# A nanobody against an SRPBCC domain-containing protein

A tryptophan on one of the target's helices, right beside a glycine, gave this site its character: a broad aromatic ring next to a residue with no side chain at all. The target was an SRPBCC domain-containing protein from a Solirubrobacterales bacterium, and the binder was a nanobody. Every structure and every verdict on binding here came from computation, with no experiment behind it.

Target sequence: MTSQPSPRPVSRREVRITRLLGAPRELVFRAWIDPDQIAAWWAPNDYEIPRETVEIDPRVGGRIHFSMVERAGEAVYPVRFEIVEISEPELLVLASDPQPEIGLVYPMITRAVFEAGGDGTLVTVTQGRHAEETQGGATAGWTESLDKLESHLRRSTARRAVGT

Starting nanobody: QVQLVESGGGLVQAGGSLRLSCAASGATFSDDVMTWFRQAPGKEREFVAAVSPSGRETTYLPSVKGRFTISRDNAKNTVYLQMSSLKPEDTAVYYCGGVTFVSPHLLIPKYYWGQGTQVTVSS

Here is the predicted structure of the unmutated complex.
Amino acid sequence: MTSQPSPRPVSRREVRITRLLGAPRELVFRAWIDPDQIAAWWAPNDYEIPRETVEIDPRVGGRIHFSMVERAGEAVYPVRFEIVEISEPELLVLASDPQPEIGLVYPMITRAVFEAGGDGTLVTVTQGRHAEETQGGATAGWTESLDKLESHLRRSTARRAVGT
Amino acid sequence: QVQLVESGGGLVQAGGSLRLSCAASGATFSDDVMTWFRQAPGKEREFVAAVSPSGRETTYLPSVKGRFTISRDNAKNTVYLQMSSLKPEDTAVYYCGGVTFVSPHLLIPKYYWGQGTQVTVSS
Repeated sequence: MTSQPSPRPVSRREVRITRLLGAPRELVFRAWIDPDQIAAWWAPNDYEIPRETVEIDPRVGGRIHFSMVERAGEAVYPVRFEIVEISEPELLVLASDPQPEIGLVYPMITRAVFEAGGDGTLVTVTQGRHAEETQGGATAGWTESLDKLESHLRRSTARRAVGT
Repeated sequence: QVQLVESGGGLVQAGGSLRLSCAASGATFSDDVMTWFRQAPGKEREFVAAVSPSGRETTYLPSVKGRFTISRDNAKNTVYLQMSSLKPEDTAVYYCGGVTFVSPHLLIPKYYWGQGTQVTVSS
């Protein structure tokens, strides 16, 4: 019996989504680090982010912090990321603390890469290492958030209020 | 809508063993991470153990690893915590919980809890 020479894939529980967004990299990147913009797109549709809860320190070692508030109730969920790498307008790398109580024993790394492409920006989001049960939901969640980001950017581009 | 009922707590001597059970009613038990937390008097609720929906992955508080075993039986909608080598420090109300996700990509869990069962370990 001859073994096939193929690399055995390490079980990588990673999400990867690529989206072409119709705005320049500078505008797309700002939506990820501008406190006035995050509330428009990151939360799932059943939640809102009160602007007054958003704190962003856009530097290595800085933090992105906000609360999500349930629309149909009173539940409040804090969201926290540490910025591990930032190179505007090309790259943002975030880390989340381990949550062993839900099977996430490693820090979660979220990488957003912003490349000029066509008339807009090709955004690639990778996130891992996910637990057995979170990878599919996170793929769906990032898809929803990037759809909201696209809508947000269309409204913001209509205002034409960039960096003044 | 999932209801969780813990049982199996009680008074036990140090070095002894107990098995906690948590019966779930509701449609989504087998899709959720199941967890045990505990709360000692005057302290915050503390994570003890978690088990993945399939039962294949488990996580433990370091101080209980090797002494406690979490498991689940999805056919019976039940999760267990087998506790051995019990110490007075393990005295607490033990809560069974389940985890859904508010936002898997923002890493935000939502818990639902049972009423708790008392475990008291005497010296």

Residues are numbered sequentially along each chain, without an antibody scheme. At the outset, the nanobody's CDR3 lay against that helix, at Gly141, Trp142 and Ser145, and against strands bearing Tyr77, Val79 and Phe81. CDR1 and CDR2 met the target's acidic Glu132 and Glu133, while the framework rested on the loop around its Glu101. Each step introduced mutations into the template, meaning the best design up to that point.

## T35H/Y111K

With T35H/Y111K, predicted affinity was essentially unchanged. In the framework, Thr35 had only grazed the target's Glu101, whereas histidine hydrogen-bonded to its backbone. In CDR3, Tyr111 had rested against the target's Ile102, which lysine scarcely reached. A gain and a loss may have cancelled, and the starting design remained the template.

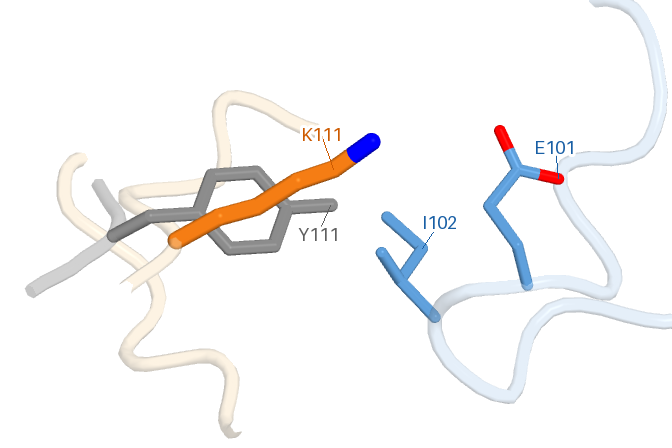
Y111K beside the target's Glu101 and Ile102, with the old side chain in gray, the new one in orange and target residues in blue. These views use one predicted model apiece and draw its polar contacts as dashes; some don't hold up in repeat predictions, and the text doesn't count them.

## V33I/P53A

The pair V33I/P53A came out ahead in the prediction. In CDR1, isoleucine kept valine's contact with the target's Glu133 and also reached Ile102. In CDR2, Ala53 still lay against Glu133 and added a backbone hydrogen bond to it, plausibly because alanine has the amide hydrogen that proline lacks. Either mutation could have been responsible, and both entered the template.

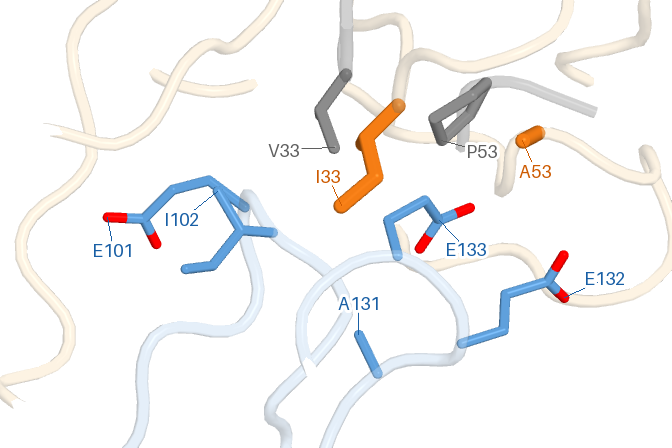
V33I/P53A with the target's Ile102, Glu132 and Glu133.

## H105G

H105G left predicted affinity far lower. This CDR3 histidine had nestled against the target's Ala138, Gly141 and Trp142 and hydrogen-bonded to Ser145. Glycine made backbone hydrogen bonds to Gln127 and Trp142, but the side-chain contacts vanished. Emptying the space along the helix, and perhaps loosening the loop, probably explained the drop. The template kept its histidine.

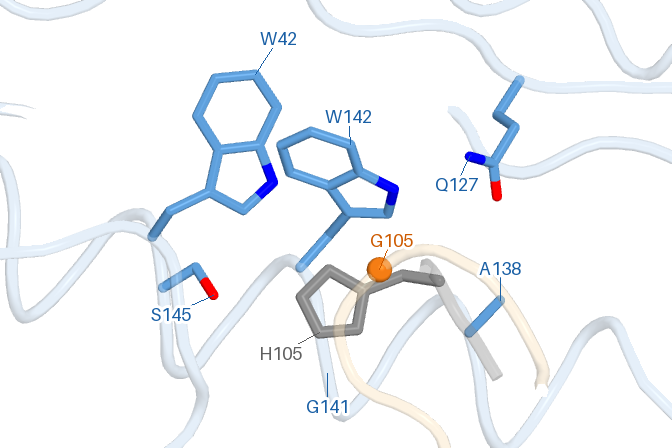
H105G near the target's Gln127, Gly141, Trp142 and Ser145.

## F101Y/I108P

Two CDR3 mutations, F101Y/I108P, came out far behind in the prediction. Phe101 had lain against the target's Ile102 and Thr134, and tyrosine kept only Thr134. Ile108 had covered the target's Tyr77 and Val79, a hydrophobic patch that proline largely left. The pose shifted too, and the binder's Val102 lost the target's Tyr47 and Tyr77. An added hydroxyl or a constrained backbone could have displaced the loop, and neither was kept.

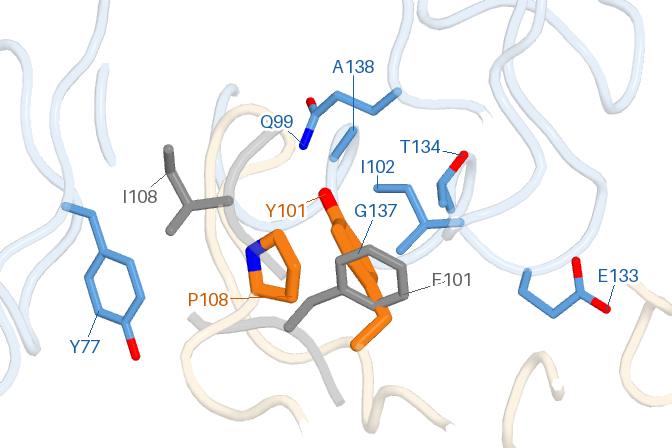
F101Y/I108P with the target's Tyr77, Gln99, Ile102 and Thr134.

## I33F/L106I

Predicted affinity was lower for I33F/L106I. Phenylalanine preserved the CDR1 contacts with the target's Ile102 and Glu133 and added Ala131. In CDR3, isoleucine stayed on the target's Val79 and Phe81 but traded leucine's contact with Met68 for Trp42. The contacts offered no clear explanation, although a bulkier ring or a differently branched chain may have fitted less comfortably. The template stood.

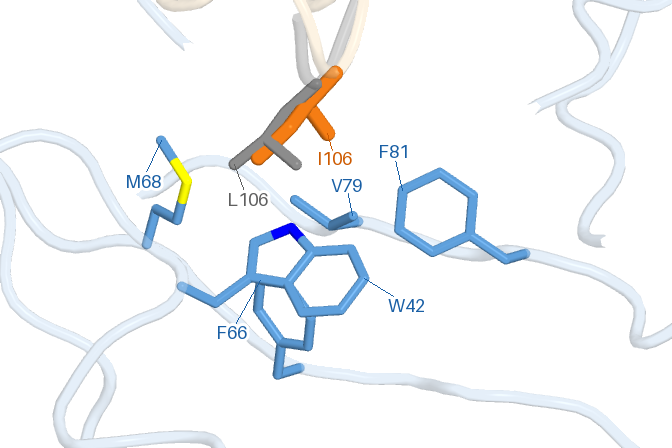
L106I among the target's Trp42, Met68, Val79 and Phe81.

## S54N/V99T

S54N/V99T came out behind in the prediction and was dropped. In CDR2, Ser54 had engaged the target's Glu132 through both backbone and side chain. Asparagine retained only the side-chain bond, and the binder's Ser52 no longer packed against that glutamate. In CDR3, threonine touched the target's Ile102 as valine had, but brought a hydroxyl to a hydrophobic contact. Either change could have carried a cost.

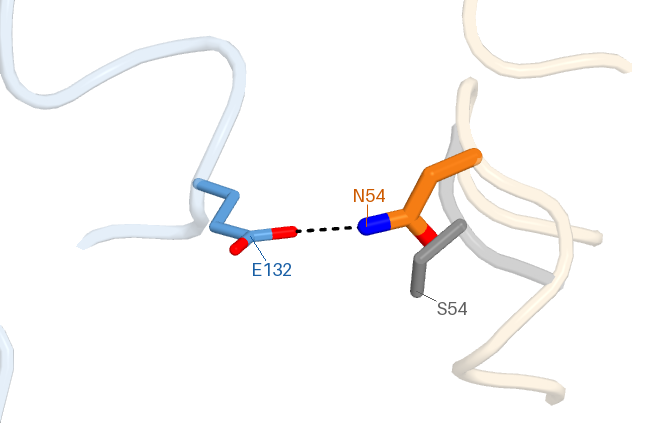
S54N next to the target's Glu132.

## P104A

The single mutation P104A gave higher predicted affinity. Proline and alanine at this CDR3 position both sat against Gly137 and Ala138 of the target's helix, so the contacts did not account for the gain. Removing the ring may have let the backbone settle more easily while keeping the side chain small. Ala104 joined Ile33 and Ala53 in the template.

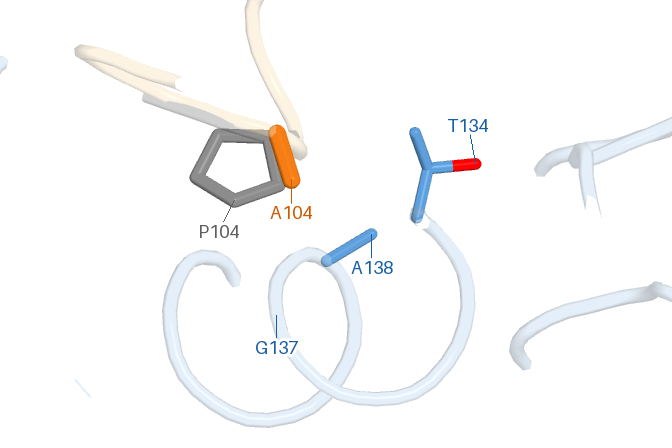
P104A with the target's Thr134, Gly137 and Ala138.

## F101Y/A104W

With F101Y/A104W, the design came out behind in the prediction. Tryptophan kept alanine's contacts with the target's Gly137 and Ala138 and spread onto Ile102 and Thr134. Those had been the partners of the binder's Phe101, and tyrosine in its place merely brushed Gly137. The large rings may have competed for the same surface. The template did not change.

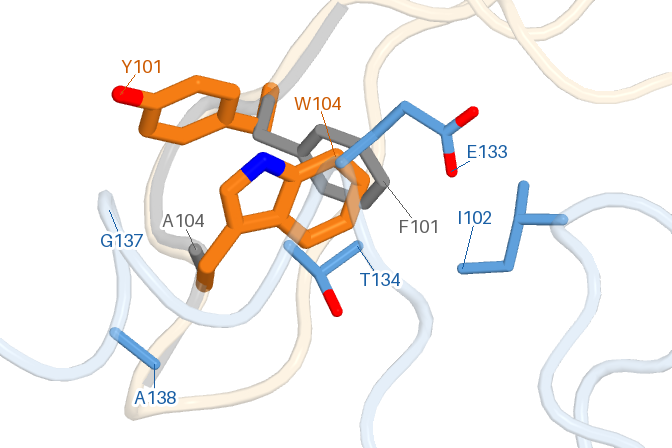
F101Y/A104W with the target's Ile102, Thr134, Gly137 and Ala138.

## F101N/H105E

F101N/H105E lowered predicted affinity. The small, polar asparagine gave up phenylalanine's packing on the target's Ile102 and Thr134. Glutamate occupied histidine's place along the helix and kept the backbone bond to the target's Gln127, but lost the hydrogen bonds to Ser145 and the backbone of Gly141. A charged carboxylate has no hydrogen to offer a backbone carbonyl, which may have contributed. Both mutations were set aside.

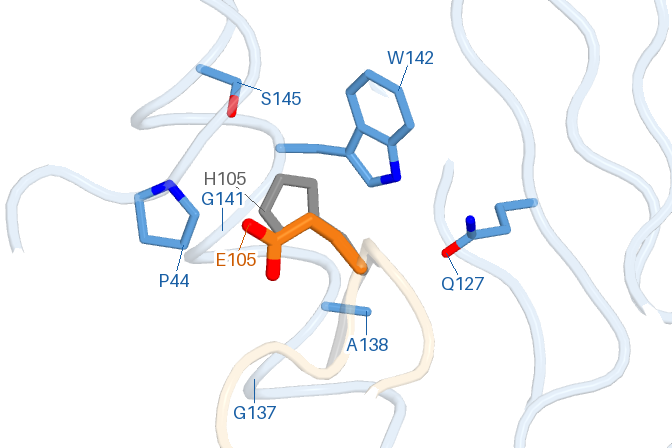
H105E with the target's Gln127, Gly141, Trp142 and Ser145.

## E57S/P109T

In the prediction, E57S/P109T came out behind the template and went no further. Glu57 in CDR2 had formed a salt bridge with the target's Arg13, though it also sat near the like-charged Glu132. Serine made no lasting contact. In CDR3, threonine only skimmed the target's Ile102, where Pro109 had packed. Any relief from charge repulsion apparently failed to offset these losses.

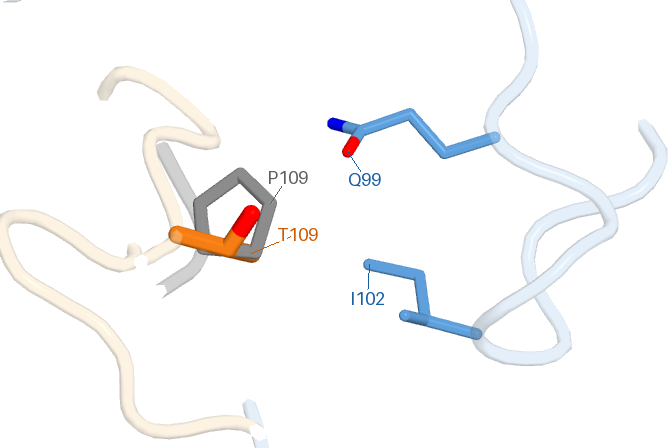
P109T near the target's Gln99 and Ile102.

## E57N/H105D

For E57N/H105D, predicted affinity was far lower. The complex could not be modelled with confidence, so no new contacts could be read from it. The mutations removed both the charge that had paired with the target's Arg13 and the ring that had lain against its Trp142. A short, acidic aspartate was plausibly a poor substitute for that ring, but its share was unknown. The template held.

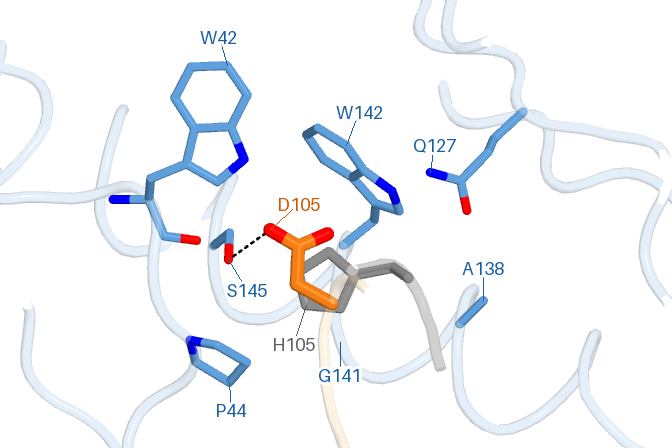
H105D with the target's Trp42, Gln127, Trp142 and Ser145.

## E57Q/V102T

E57Q/V102T came out behind in the prediction. Glutamine, close to glutamate in size but neutral, lost the salt bridge to the target's Arg13, suggesting that length could not replace charge. In CDR3, threonine kept valine's packing against the target's Tyr47 and Tyr77 and added a hydrogen bond to Tyr47. Even with a new salt bridge from the binder's Lys110 to the target's Glu70, the pair did not advance.

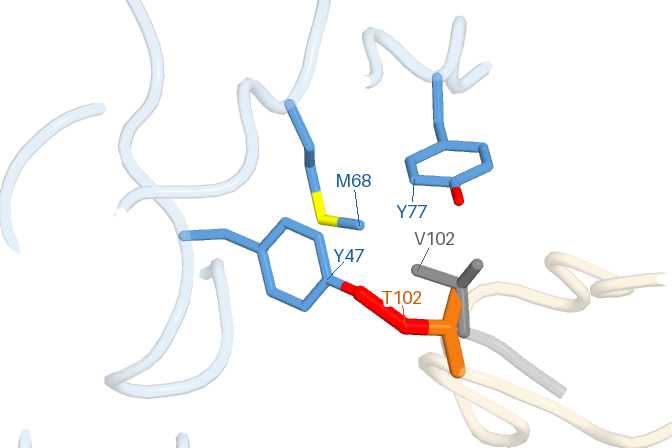
V102T with the target's Tyr47, Met68 and Tyr77.

## H105R/Y111R

Predicted affinity was higher with H105R/Y111R. Arg105 preserved histidine's packing on the target's Gly141 and Trp142 and its bonds to Gln127 and Ser145. It let go of Ala138 and exchanged a hydrogen bond to the backbone of Gly141 for one to the backbone of Trp42. A long side chain tipped with hydrogen-bond donors seemed to suit this spot.

Position 111 barely reached the target's Glu101 and Ile102 before or after. That made Arg105 the likelier contributor, although it was never tested alone. Both arginines entered the template.

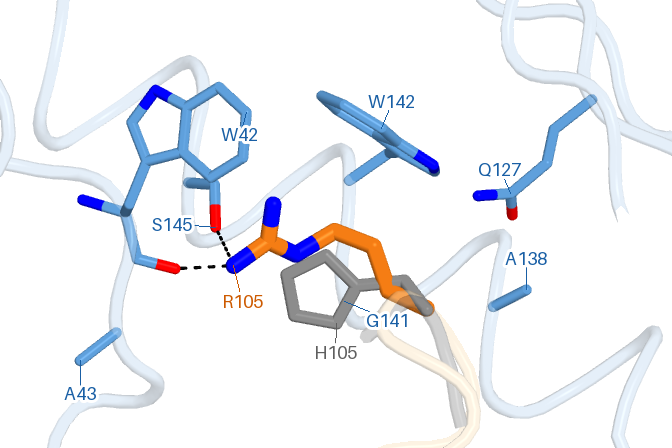
H105R with the target's Trp42, Gln127, Gly141, Trp142 and Ser145.

## F101I/I108V

The combination F101I/I108V came out behind in the prediction. Phe101 by then spanned the target's Ile102, Leu104 and Thr134, while isoleucine reached only Ile102. Val108 stayed on the target's Tyr77 but fell short of Val79, and CDR2 lost some of its hold on Glu132 and Glu133. Both replacements were hydrophobic but smaller, so lost coverage was a likely cause. Neither was retained.

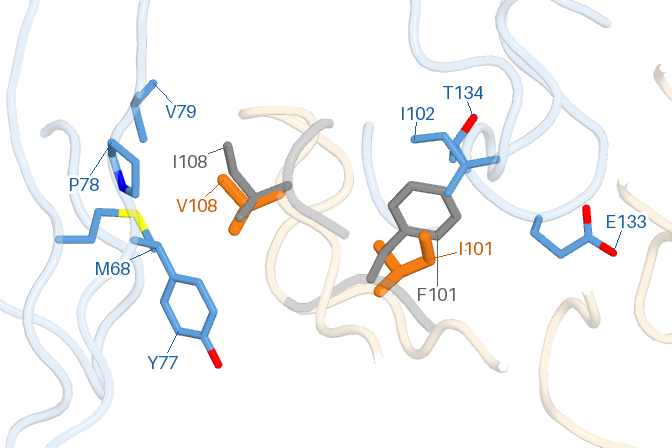
F101I/I108V with the target's Tyr77, Val79, Ile102 and Thr134.

## I108V/P109I

I108V/P109I yielded lower predicted affinity, leaving the template as it was. Valine again missed the target's Val79, and Ile109 kept proline's contact with Ile102 but lost Gln99. Farther off, a salt bridge between the binder's Glu57 and the target's Arg129 disappeared. Proline's ring may have helped shape CDR3, but its effect could not be separated from the shortening at 108.

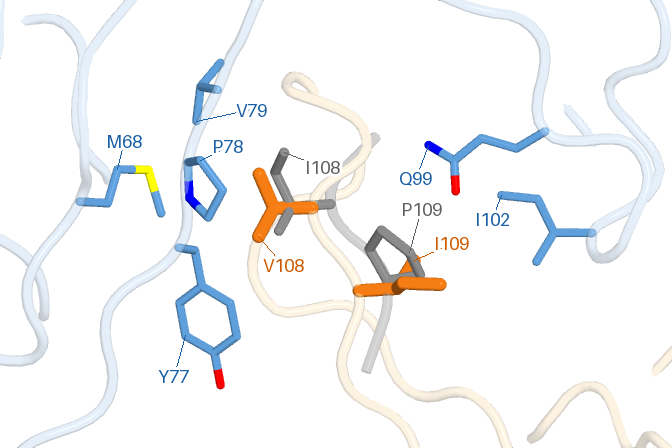
I108V/P109I with the target's Tyr77, Val79, Gln99 and Ile102.

## F101I

On its own, F101I came out far behind in the prediction and was discarded. Isoleucine touched the target's Ile102 and Thr134 but lost Leu104. CDR2 also lost Ser54's backbone bond to the target's Glu132 and Glu57's salt bridge to Arg129. The flat ring therefore seemed to support the wider interface. The contacts did not explain why the penalty had been milder alongside I108V.

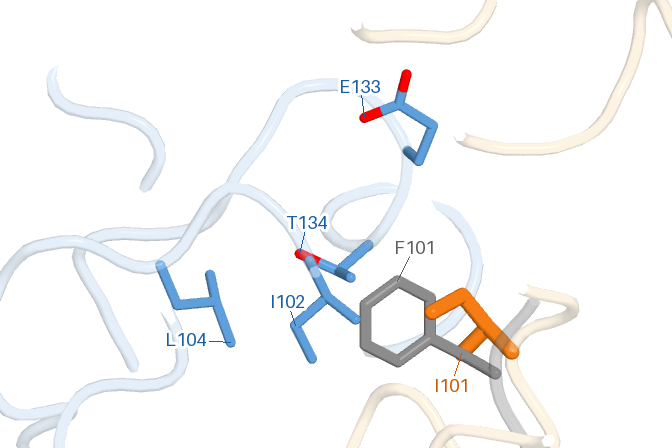
F101I with the target's Ile102, Leu104, Glu133 and Thr134.

## What the predictions favored

The best design carried V33I/P53A/P104A/H105R/Y111R. Its predicted affinity was far higher than that of the starting nanobody, and its interface was modelled with confidence.

Final nanobody: QVQLVESGGGLVQAGGSLRLSCAASGATFSDDIMTWFRQAPGKEREFVAAVSASGRETTYLPSVKGRFTISRDNAKNTVYLQMSSLKPEDTAVYYCGGVTFVSARLLIPKRYWGQGTQVTVSS

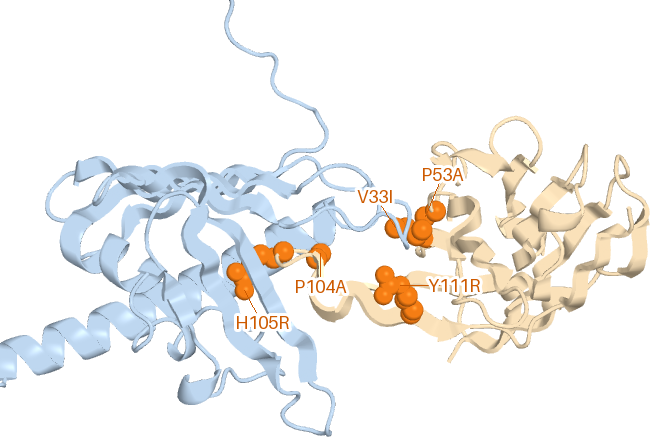
The whole final complex, with the target in pale blue, the binder in pale orange and the side chains that differ from the start as orange spheres.

The predictions favored an interface built around CDR3, where single mutations gave the firmest lessons. Position 101 called for phenylalanine across the target's Ile102, Leu104 and Thr134. Position 104 favored a small alanine against the helix. Position 105 needed a sizeable hydrogen-bond donor, arginine or histidine, beside the target's Trp142 and Ser145.

Paired mutations gave more tentative support to the hydrophobic Val102, Leu106 and Ile108 over the target's aromatic and aliphatic patch, and to Pro109 on its Ile102. Outside CDR3, the favored designs had Ile33 and Ala53 against the target's Glu133, Ser54 bonded to its Glu132, and an acidic Glu57 facing its Arg13 and Arg129.

The changes to avoid, as far as these predictions went, were replacing Phe101, putting glycine or an acid at 105, shortening Ile108 and neutralizing Glu57. Extra bulk at 33 or 104 added contacts, but appeared only in designs with lower predicted affinity.